The target was a PAS domain-containing protein from Ferrovibrio. Its site combined an apolar patch, formed by helix and strand residues, with a rim of charged side chains. The structures and binding outcomes described here were all computed, not measured.

Target sequence: MLRDFLTYMRAIHPADRLPARSDFDPMAIPHLLSHLVLVQVERGVDSTRFLVRVAGEMVLRAAPVPLMNRYIDTSVNLHKTPDESEARIVSVRRQVADTGVTRHFYGKVNIPFRFNFADMEYAHCPLADDGETVDRVLSAFYYHGAPDS

Starting minibinder, 93 residues: NEEDEDEEIDPKELKEKAEKVKEENKEKLEKDPELGKMMNFILTLAGFYEDLPEPIKKKLKKTVFIFLKGIAGESEEERKKALKLFDELIKNQ

This is the structural model for those sequences.
């Protein structure tokens, strides 16, 4: 499951720096590609934005809104009132971009995904071409109990 | 033969070629779920292609061409070869 992704990302992680985008080889984990999302980090004066550059088909099928070549922070109101799950979509990626620390989650997520599943599991891993300043976040998403994979 | 595999392909051109193959073969892809999965795999790989080291790019290009020929071509033999390679790639990881 997500173990294979995290194992691979730890394996390519240099001892004293963050892995670069070029250290990532999608052919090392081809069975996971449909579950990945790669975002580019764009830092402005007052905001950090996340532009989706690559998204696997399982993620695209699950998402309630289009993802490819769109900013995550442009999500429309998915709920009638503010929801912690919607806020976490951006804030967890911001935490990764700011700290360079991988974030991992397993649990219930109140997002109107296009198919049913029991629990969501995800990880967001930092990438930095210079080894220090996060410029991309590579994520994997698993939909536990989904009808097919 | 490695002649097609030795050609320089701009990453943008590869993605455009893959999308064109998907559109031109839409009916075939809808009829065969395994071809559909392979097509989506190709599109995902094309998205990663741009920033990869050259040895990995070369291997990736070779694999993508095999899959695209299997989808776009008229040869059942090429299609079966592509699907077998795809299955081995996914299951042996």
């Amino acid at each position: 499951m997500l173990r294979d992704f995290l194992t691979y990302m730890r394996a390519i992680h240099p001892a004293d720096r963050l892995p670069a985008r070029s250290d990532f080889d999608p052919m090392a984990i081809p069975h996971l590609l449909s579950h990945l999302v790669l975002v580019q980090v764009e830092r402005g004066v007052d905001s950090t934005r996340f532009l989706v550059r690559v998204a696997g088909e399982m993620v695209l099928r699950a998402a309630p809104v289009p993802l490819m070549n769109r900013y995550i922070d442009t999500s429309v109101n998915l709920h009638k009132t503010p929801d912690e799950s919607e806020a976490r979509i951006v804030s967890v990626r911001r935490q990764v971009a700011d700290t360079g620390v991988t974030r991992h989650f397993y649990g219930k997520v109140n997002i109107p995904f296009r198919f049913n599943f029991a629990d969501m599991e995800y990880a967001h891993c930092p990438l930095a071409d210079d080894g220090e300043t996060v410029d991309r976040v590579l994520s994997a998403f698993y939909y536990h109990g989904a009808p097919d994979s | 033969n490695e002649e097609d595999e030795d050609e320089e392909i701009d990453p943008k051109e590869l993605k455009e070629k893959a999308e064109k193959v998907k559109e031109e073969n839409k009916e075939k892809l809808e009829k065969d779920p395994e071809l559909g999965k392979m097509m989506n795999f190709i599109l995902t790989l094309a998205g990663f292609y741009e920033d990869l080291p050259e040895p990995i790019k070369k291997k990736l290009k070779k694999t993508v061409f095999i899959f695209l020929k299997g989808i776009a071509g008229e040869s059942e033999e090429e299609r079966k070869k592509a699907l077998k390679l795809f299955d081995e790639l996914i299951k042996n990881q």

In the starting complex, binder helix 2 laid F41, T44 and L45 over the surface formed by target P26, M27, P30 and L33, while F48 reached toward the target's strands. Binder helices 3 and 4 added contacts around target M27, P30 and H31. Each design carried mutations in the binder and was compared with its parent, the best design up to that point.

## Design 1: Y49I/I90L

Y49I/I90L left predicted binding about the same and was not carried forward. Position 49 in helix 2 had no steady target contact with either side chain. In helix 4, L90 still touched target P30 but lacked the isoleucine's contact with H31, suggesting that this contact mattered little.

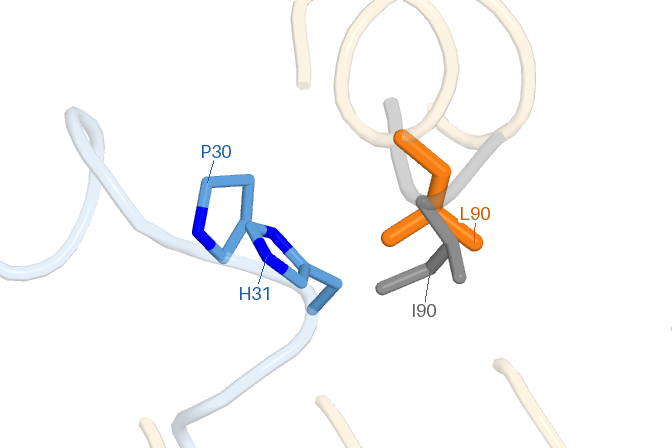
I90L beside target P30 and H31, with the old side chain in gray, the new one in orange and target residues in blue. Throughout, dashed lines are the polar contacts of just the one model drawn; the text follows the consensus of the predictions, so the two can differ.

## Design 2: L45H/L60K

L45H/L60K was predicted to impair binding severely. L45 in helix 2 had rested against target P26, M27 and L33, and L60 in helix 3 against target M27. The mutant could not be placed reliably. Polar or charged groups probably suited this apolar surface poorly, although the mutations were not tested separately.

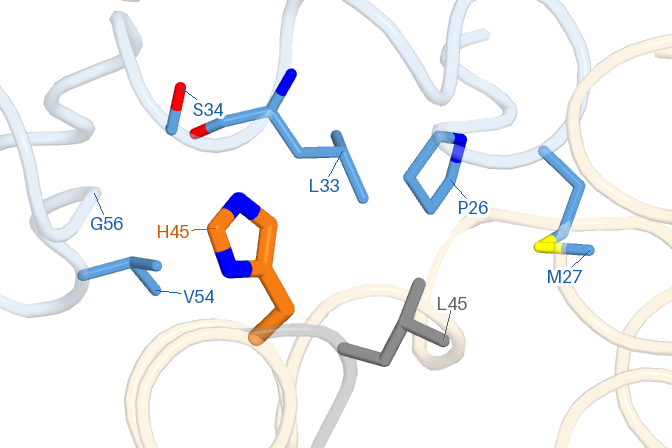
L45H, overlaid on the parent's pose, near target P26, M27 and L33.

## Design 3: N40D/L45F

With N40D/L45F, the predicted effect was strongly negative, and no dependable complex emerged. N40 in helix 2 had lain against target E57, so aspartate may have introduced charge repulsion. Phenylalanine kept position 45 apolar but added bulk beside target P26, M27 and L33; its share of the loss was unclear.

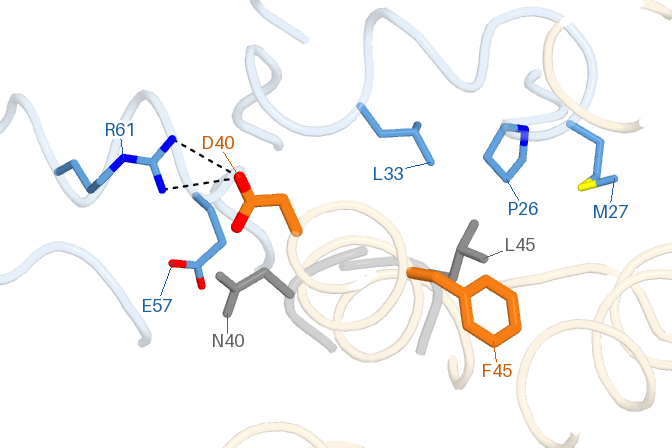
L45F and N40D with target P26, M27, L33, E57 and R61.

## Design 4: A46V/I56S

A46V/I56S was more likely to bind, by the model, and became the parent. Position 46 in helix 2 made no steady target contact before or after, and position 56 in helix 3 only grazed target D25 in both forms. Elsewhere, binder T63 replaced L60 against target M27, and binder I90 left target H31. A small polar residue may suit the neighbourhood of an aspartate better than isoleucine, but the contacts did not clearly explain the gain.

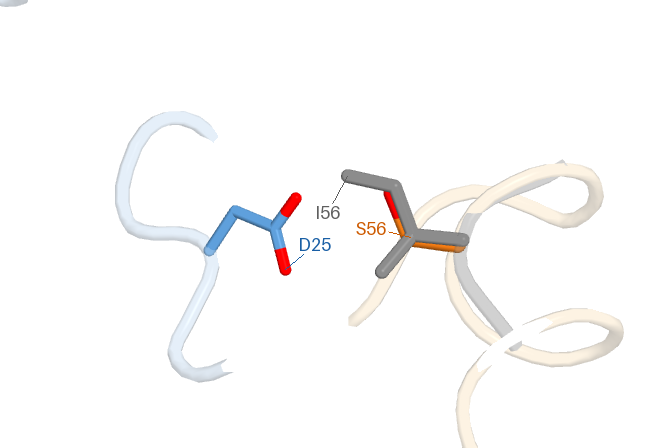
I56S beside target D25.

## Design 5: N40V/K59R

The predicted effect of N40V/K59R was negative, so neither mutation was kept. V40 still touched target E57. In helix 3, R59 formed a salt bridge with target D25, whereas lysine had only brushed target M27. Placing an apolar valine against a carboxylate may have cost more than the new bridge supplied.

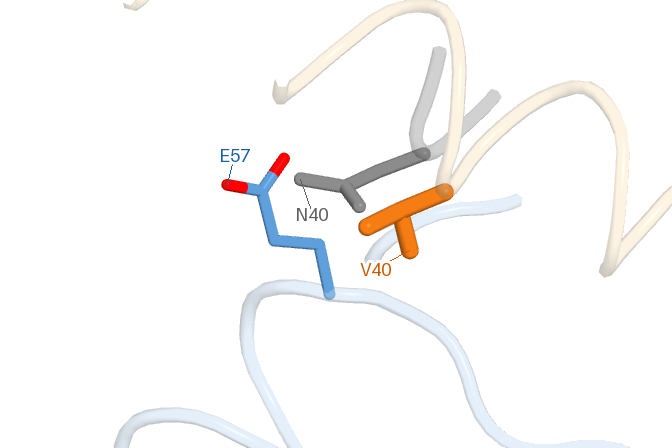
N40V beside target E57.

## Design 6: T44L/F48D

T44L/F48D made binding far less likely in the model, which found no reliable arrangement for the complex. F48 had sat among target R21, F24, P26, L38, V54 and L138, with a backbone hydrogen bond to R21. Aspartate removed the ring and brought a charge to this largely hydrophobic pocket, a plausible cause of the loss. Enlarging binder T44 against target L33 may also have contributed.

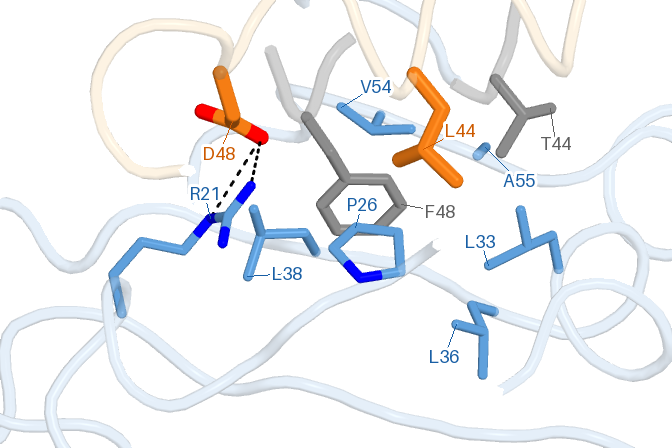
F48D and T44L among target R21, P26, L33, L38 and V54.

## Design 7: Y49D/L89H

Y49D/L89H had a large negative predicted effect. L89 in helix 4 had spanned target M27 and P30, whereas histidine reached only M27. Binder Y49 had glanced off target R21, and aspartate made no steady contact. Poorer apolar cover of target P30, or a new charge next to binder F48, could have been responsible.

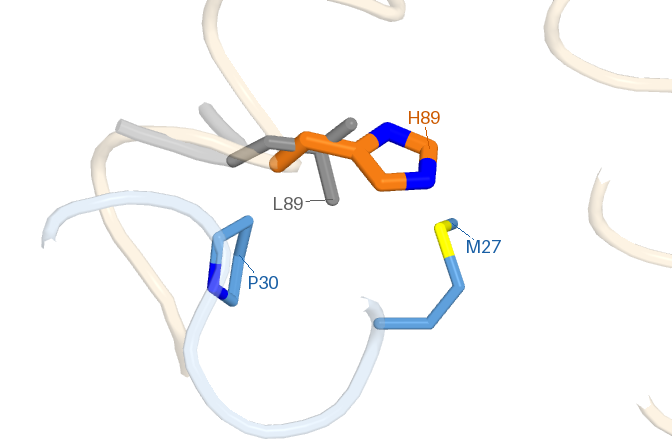
L89H with target M27 and P30.

## Design 8: F41M/T44Y

F41M/T44Y was predicted to impair binding greatly, and its position on the target was uncertain. In the parent, F41 covered target P30 and L33, and T44 also met target L33. Flexible methionine may have replaced the flat ring poorly, or tyrosine may have been too large for the threonine's space.

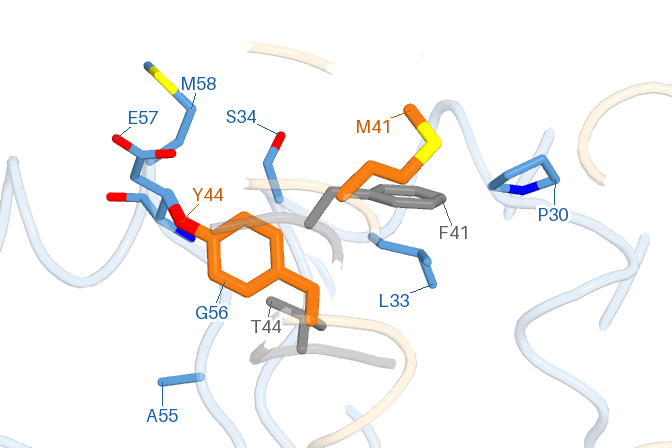
T44Y and F41M near target P30, L33, S34 and E57.

## Design 9: N40V/F48L

By the model, N40V/F48L was less likely to bind than the parent. L48 retained target F24, P26 and V54 but lost R21, L38 and L138, including the backbone hydrogen bond. Binder V40 stayed against target E57, while binder L89 lost target M27. Leucine appeared to underfill the pocket, although N40V, shared with design 5, may have added to the decline.

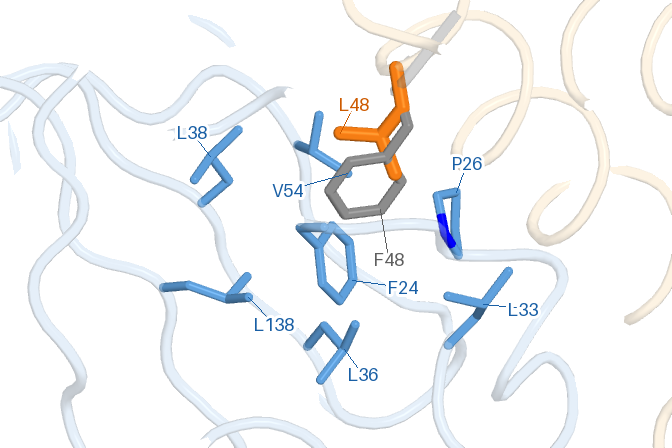
F48L among target F24, P26, L38, V54 and L138.

## Design 10: F48K/S56Y

For F48K/S56Y, the predicted effect was sharply negative, with no trustworthy placement of the binder. Like aspartate earlier, lysine brought a charge to the position that had filled the pocket around target F24, L38 and V54. This suggested that neither charge was suitable, though the bulky tyrosine replacing binder S56 near target D25 could also have interfered.

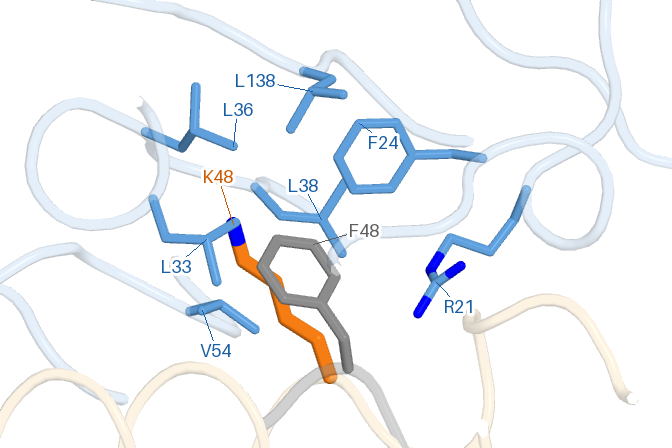
F48K, overlaid on the parent's pose, among target R21, F24, L38, V54 and L138.

## Design 11: P53K/Q93N

P53K/Q93N was predicted to improve binding and became the parent. At the binder's C-terminus, N93 settled against target H31, which glutamine had only skimmed. In the loop after helix 2, K53 gave up the proline's contact with target S22.

Binder Y49 gained a hydrogen bond to target D25 and contact with P26, and binder F48 reached target L36. Meanwhile, binder F48 and D51 stopped packing against target R21, and binder T63 left target M27. Removing the rigid proline may have let the loop adjust, but neither mutation could be credited alone.

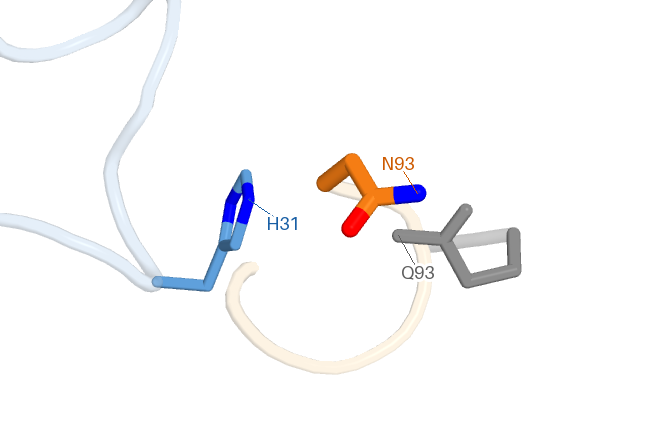
Q93N beside target H31, with the earlier binder overlaid on the new pose.

## Design 12: F48L/N93D

F48L/N93D lowered the modelled likelihood of binding. L48 kept the backbone hydrogen bond to target R21 and contacts with F24, P26 and V54, but no longer reached L33, L36, L38 or L138. Binder D93 lost target H31, and binder Y49 lost target D25 and P26. New contacts, including a salt bridge from binder K53 to target D23, did not compensate. Leucine again seemed too small for the pocket.

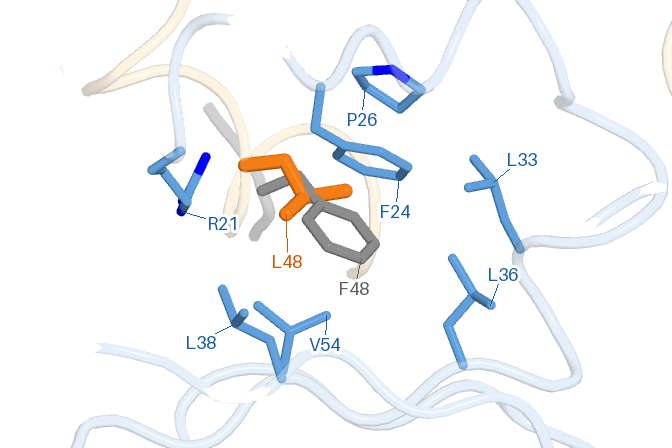
F48L with target R21, F24, P26, L33, L36, L38 and V54.

## Design 13: L45F/F48Y

The predicted effect of L45F/F48Y was negative. F45 touched target P26, M27 and L33, as leucine had, so a ring could be accommodated there. Y48 kept the backbone hydrogen bond and leaned on target R21, but lost L33, L36 and L138. Its hydroxyl may have been unwelcome among these leucines, although a cost from L45F remained possible.

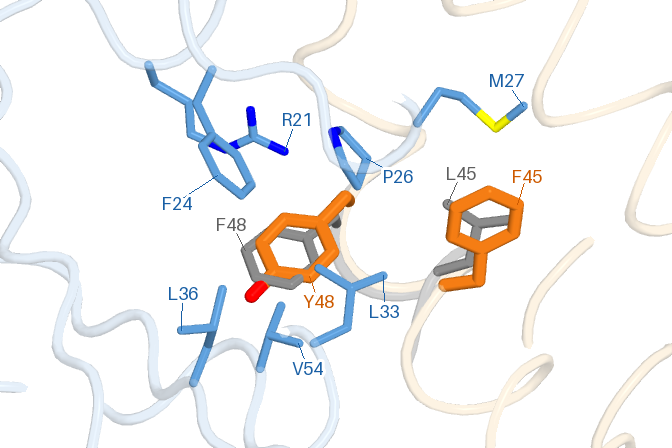
F48Y and L45F among target R21, F24, P26, M27, L33 and L36.

## Design 14: T44S/N93V

T44S/N93V was much less likely to bind, by the model, and yielded no well-defined complex. Serine removed a methyl group from a residue that had touched target L33, while valine replaced the polar amide beside target H31. A close fit at binder position 44 may have been important, but these contacts did not readily explain so large a loss.

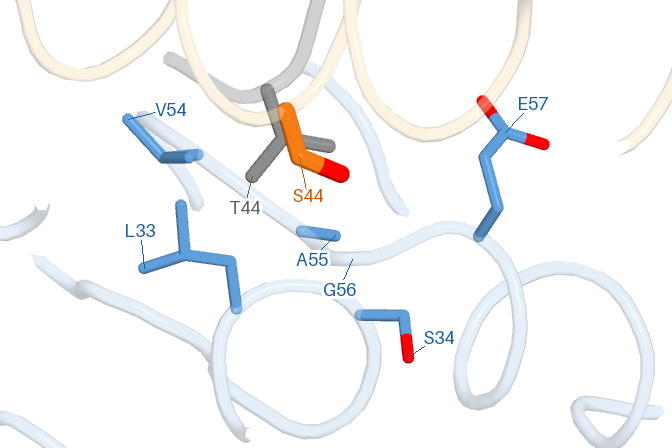
T44S near target L33, S34, V54, A55 and G56.

## Design 15: N40E/F41W

N40E/F41W was predicted to impair binding heavily. E40 stayed against target E57 and formed a salt bridge with R61. W41 kept target P30 and L33, added M27 and hydrogen-bonded to the backbone of P30, while binder Y49 lost target D25 and P26. The richer contacts at the mutated positions did not account for the result; adjacent glutamates or crowding by tryptophan were possible costs.

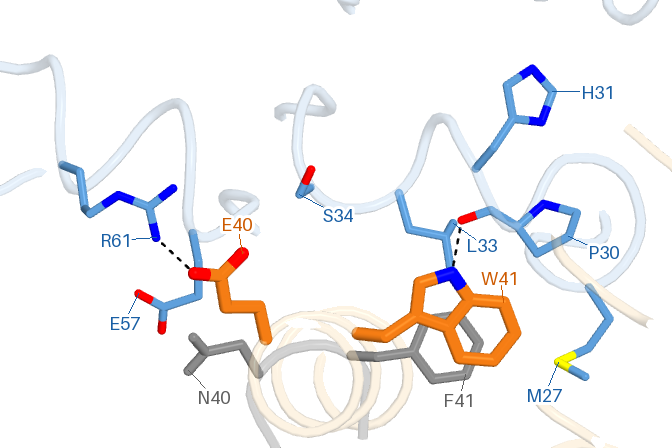
F41W and N40E with target M27, P30, L33, E57 and R61.

## Design 16: G47V/N93A

G47V/N93A had a negative effect on predicted binding. In helix 2, V47 pressed against target V54, which glycine had scarcely reached, while A93 kept only a faint contact with target H31. The binder shifted, and its F48 lost the backbone hydrogen bond to target R21 along with contacts to L36 and L138. The added side chain at position 47 may have pushed the helix away from its earlier seat.

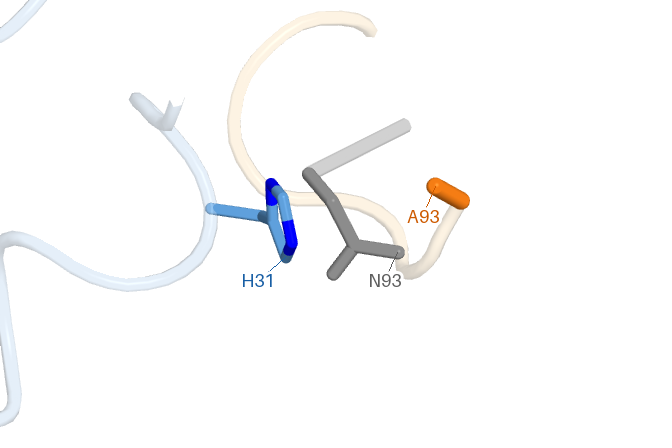
N93A beside target H31, with the earlier binder overlaid on the new pose.

## Design 17: K59R/F67L

The predicted effect of K59R/F67L was positive, and both helix 3 mutations were kept. R59 formed a salt bridge with target D25, where lysine had made no steady contact. Position 67 had no lasting target contact in either form. Binder S56 replaced Y49 as a hydrogen-bond partner of target D25, binder K53 met target S22, and binder T63 returned to target M27.

The same bridge had appeared in design 5, which hinted that N40V was the liability there. However, the parents differed, and an indirect contribution from F67L could not be excluded.

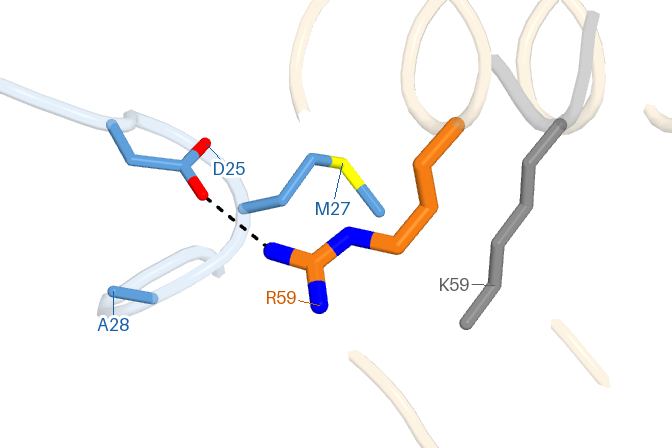
K59R with target D25, M27 and A28.

## The final design

Design 17 was the best overall and was far more likely to bind, by the model, than the starting minibinder. It carried A46V/P53K/I56S/K59R/F67L/Q93N, and its interface was predicted with confidence.

Final sequence: NEEDEDEEIDPKELKEKAEKVKEENKEKLEKDPELGKMMNFILTLVGFYEDLKEPSKKRLKKTVFILLKGIAGESEEERKKALKLFDELIKNN

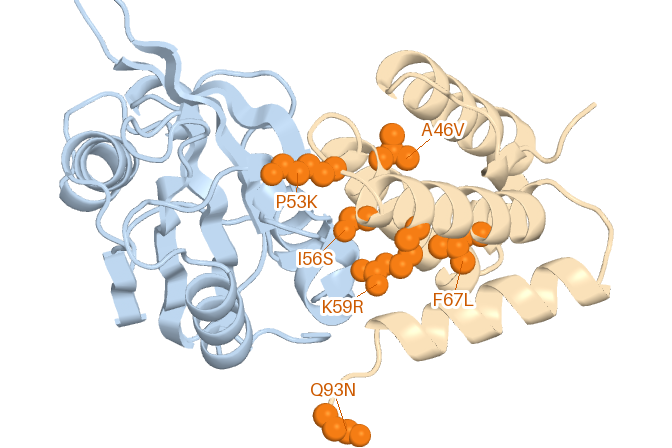
The final complex, with the target in pale blue, the binder in pale orange and side chains that differ from the start as orange spheres.

## What the predictions favored

The predictions favored keeping the original, largely apolar face of binder helix 2. Position 48 did best as phenylalanine, filling the pocket of target F24, P26, L38, V54 and L138; designs with a smaller, hydroxylated or charged residue there all fared worse. Binder F41, T44 and L45 supplied a ring, a compact branched side chain and an aliphatic one over target M27, P30 and L33, supported by binder L89. Because mutations came in pairs, these individual preferences remained inferences.

At the rim, the favored design offered complementary polar groups. Binder D51 formed salt bridges with target R21 and R136, binder S56 and R59 engaged target D25, and the neutral amide of binder N40 hydrogen-bonded to target E57. Target H31 was finally met by binder N92 rather than N93.

The predictions argued against charge on the apolar patch, an acid or valine at binder position 40, resizing position 44, and extra bulk at positions 41 and 47. Added contacts alone did not ensure better predicted binding, and every gain came from mutations around an unchanged set of central contact residues.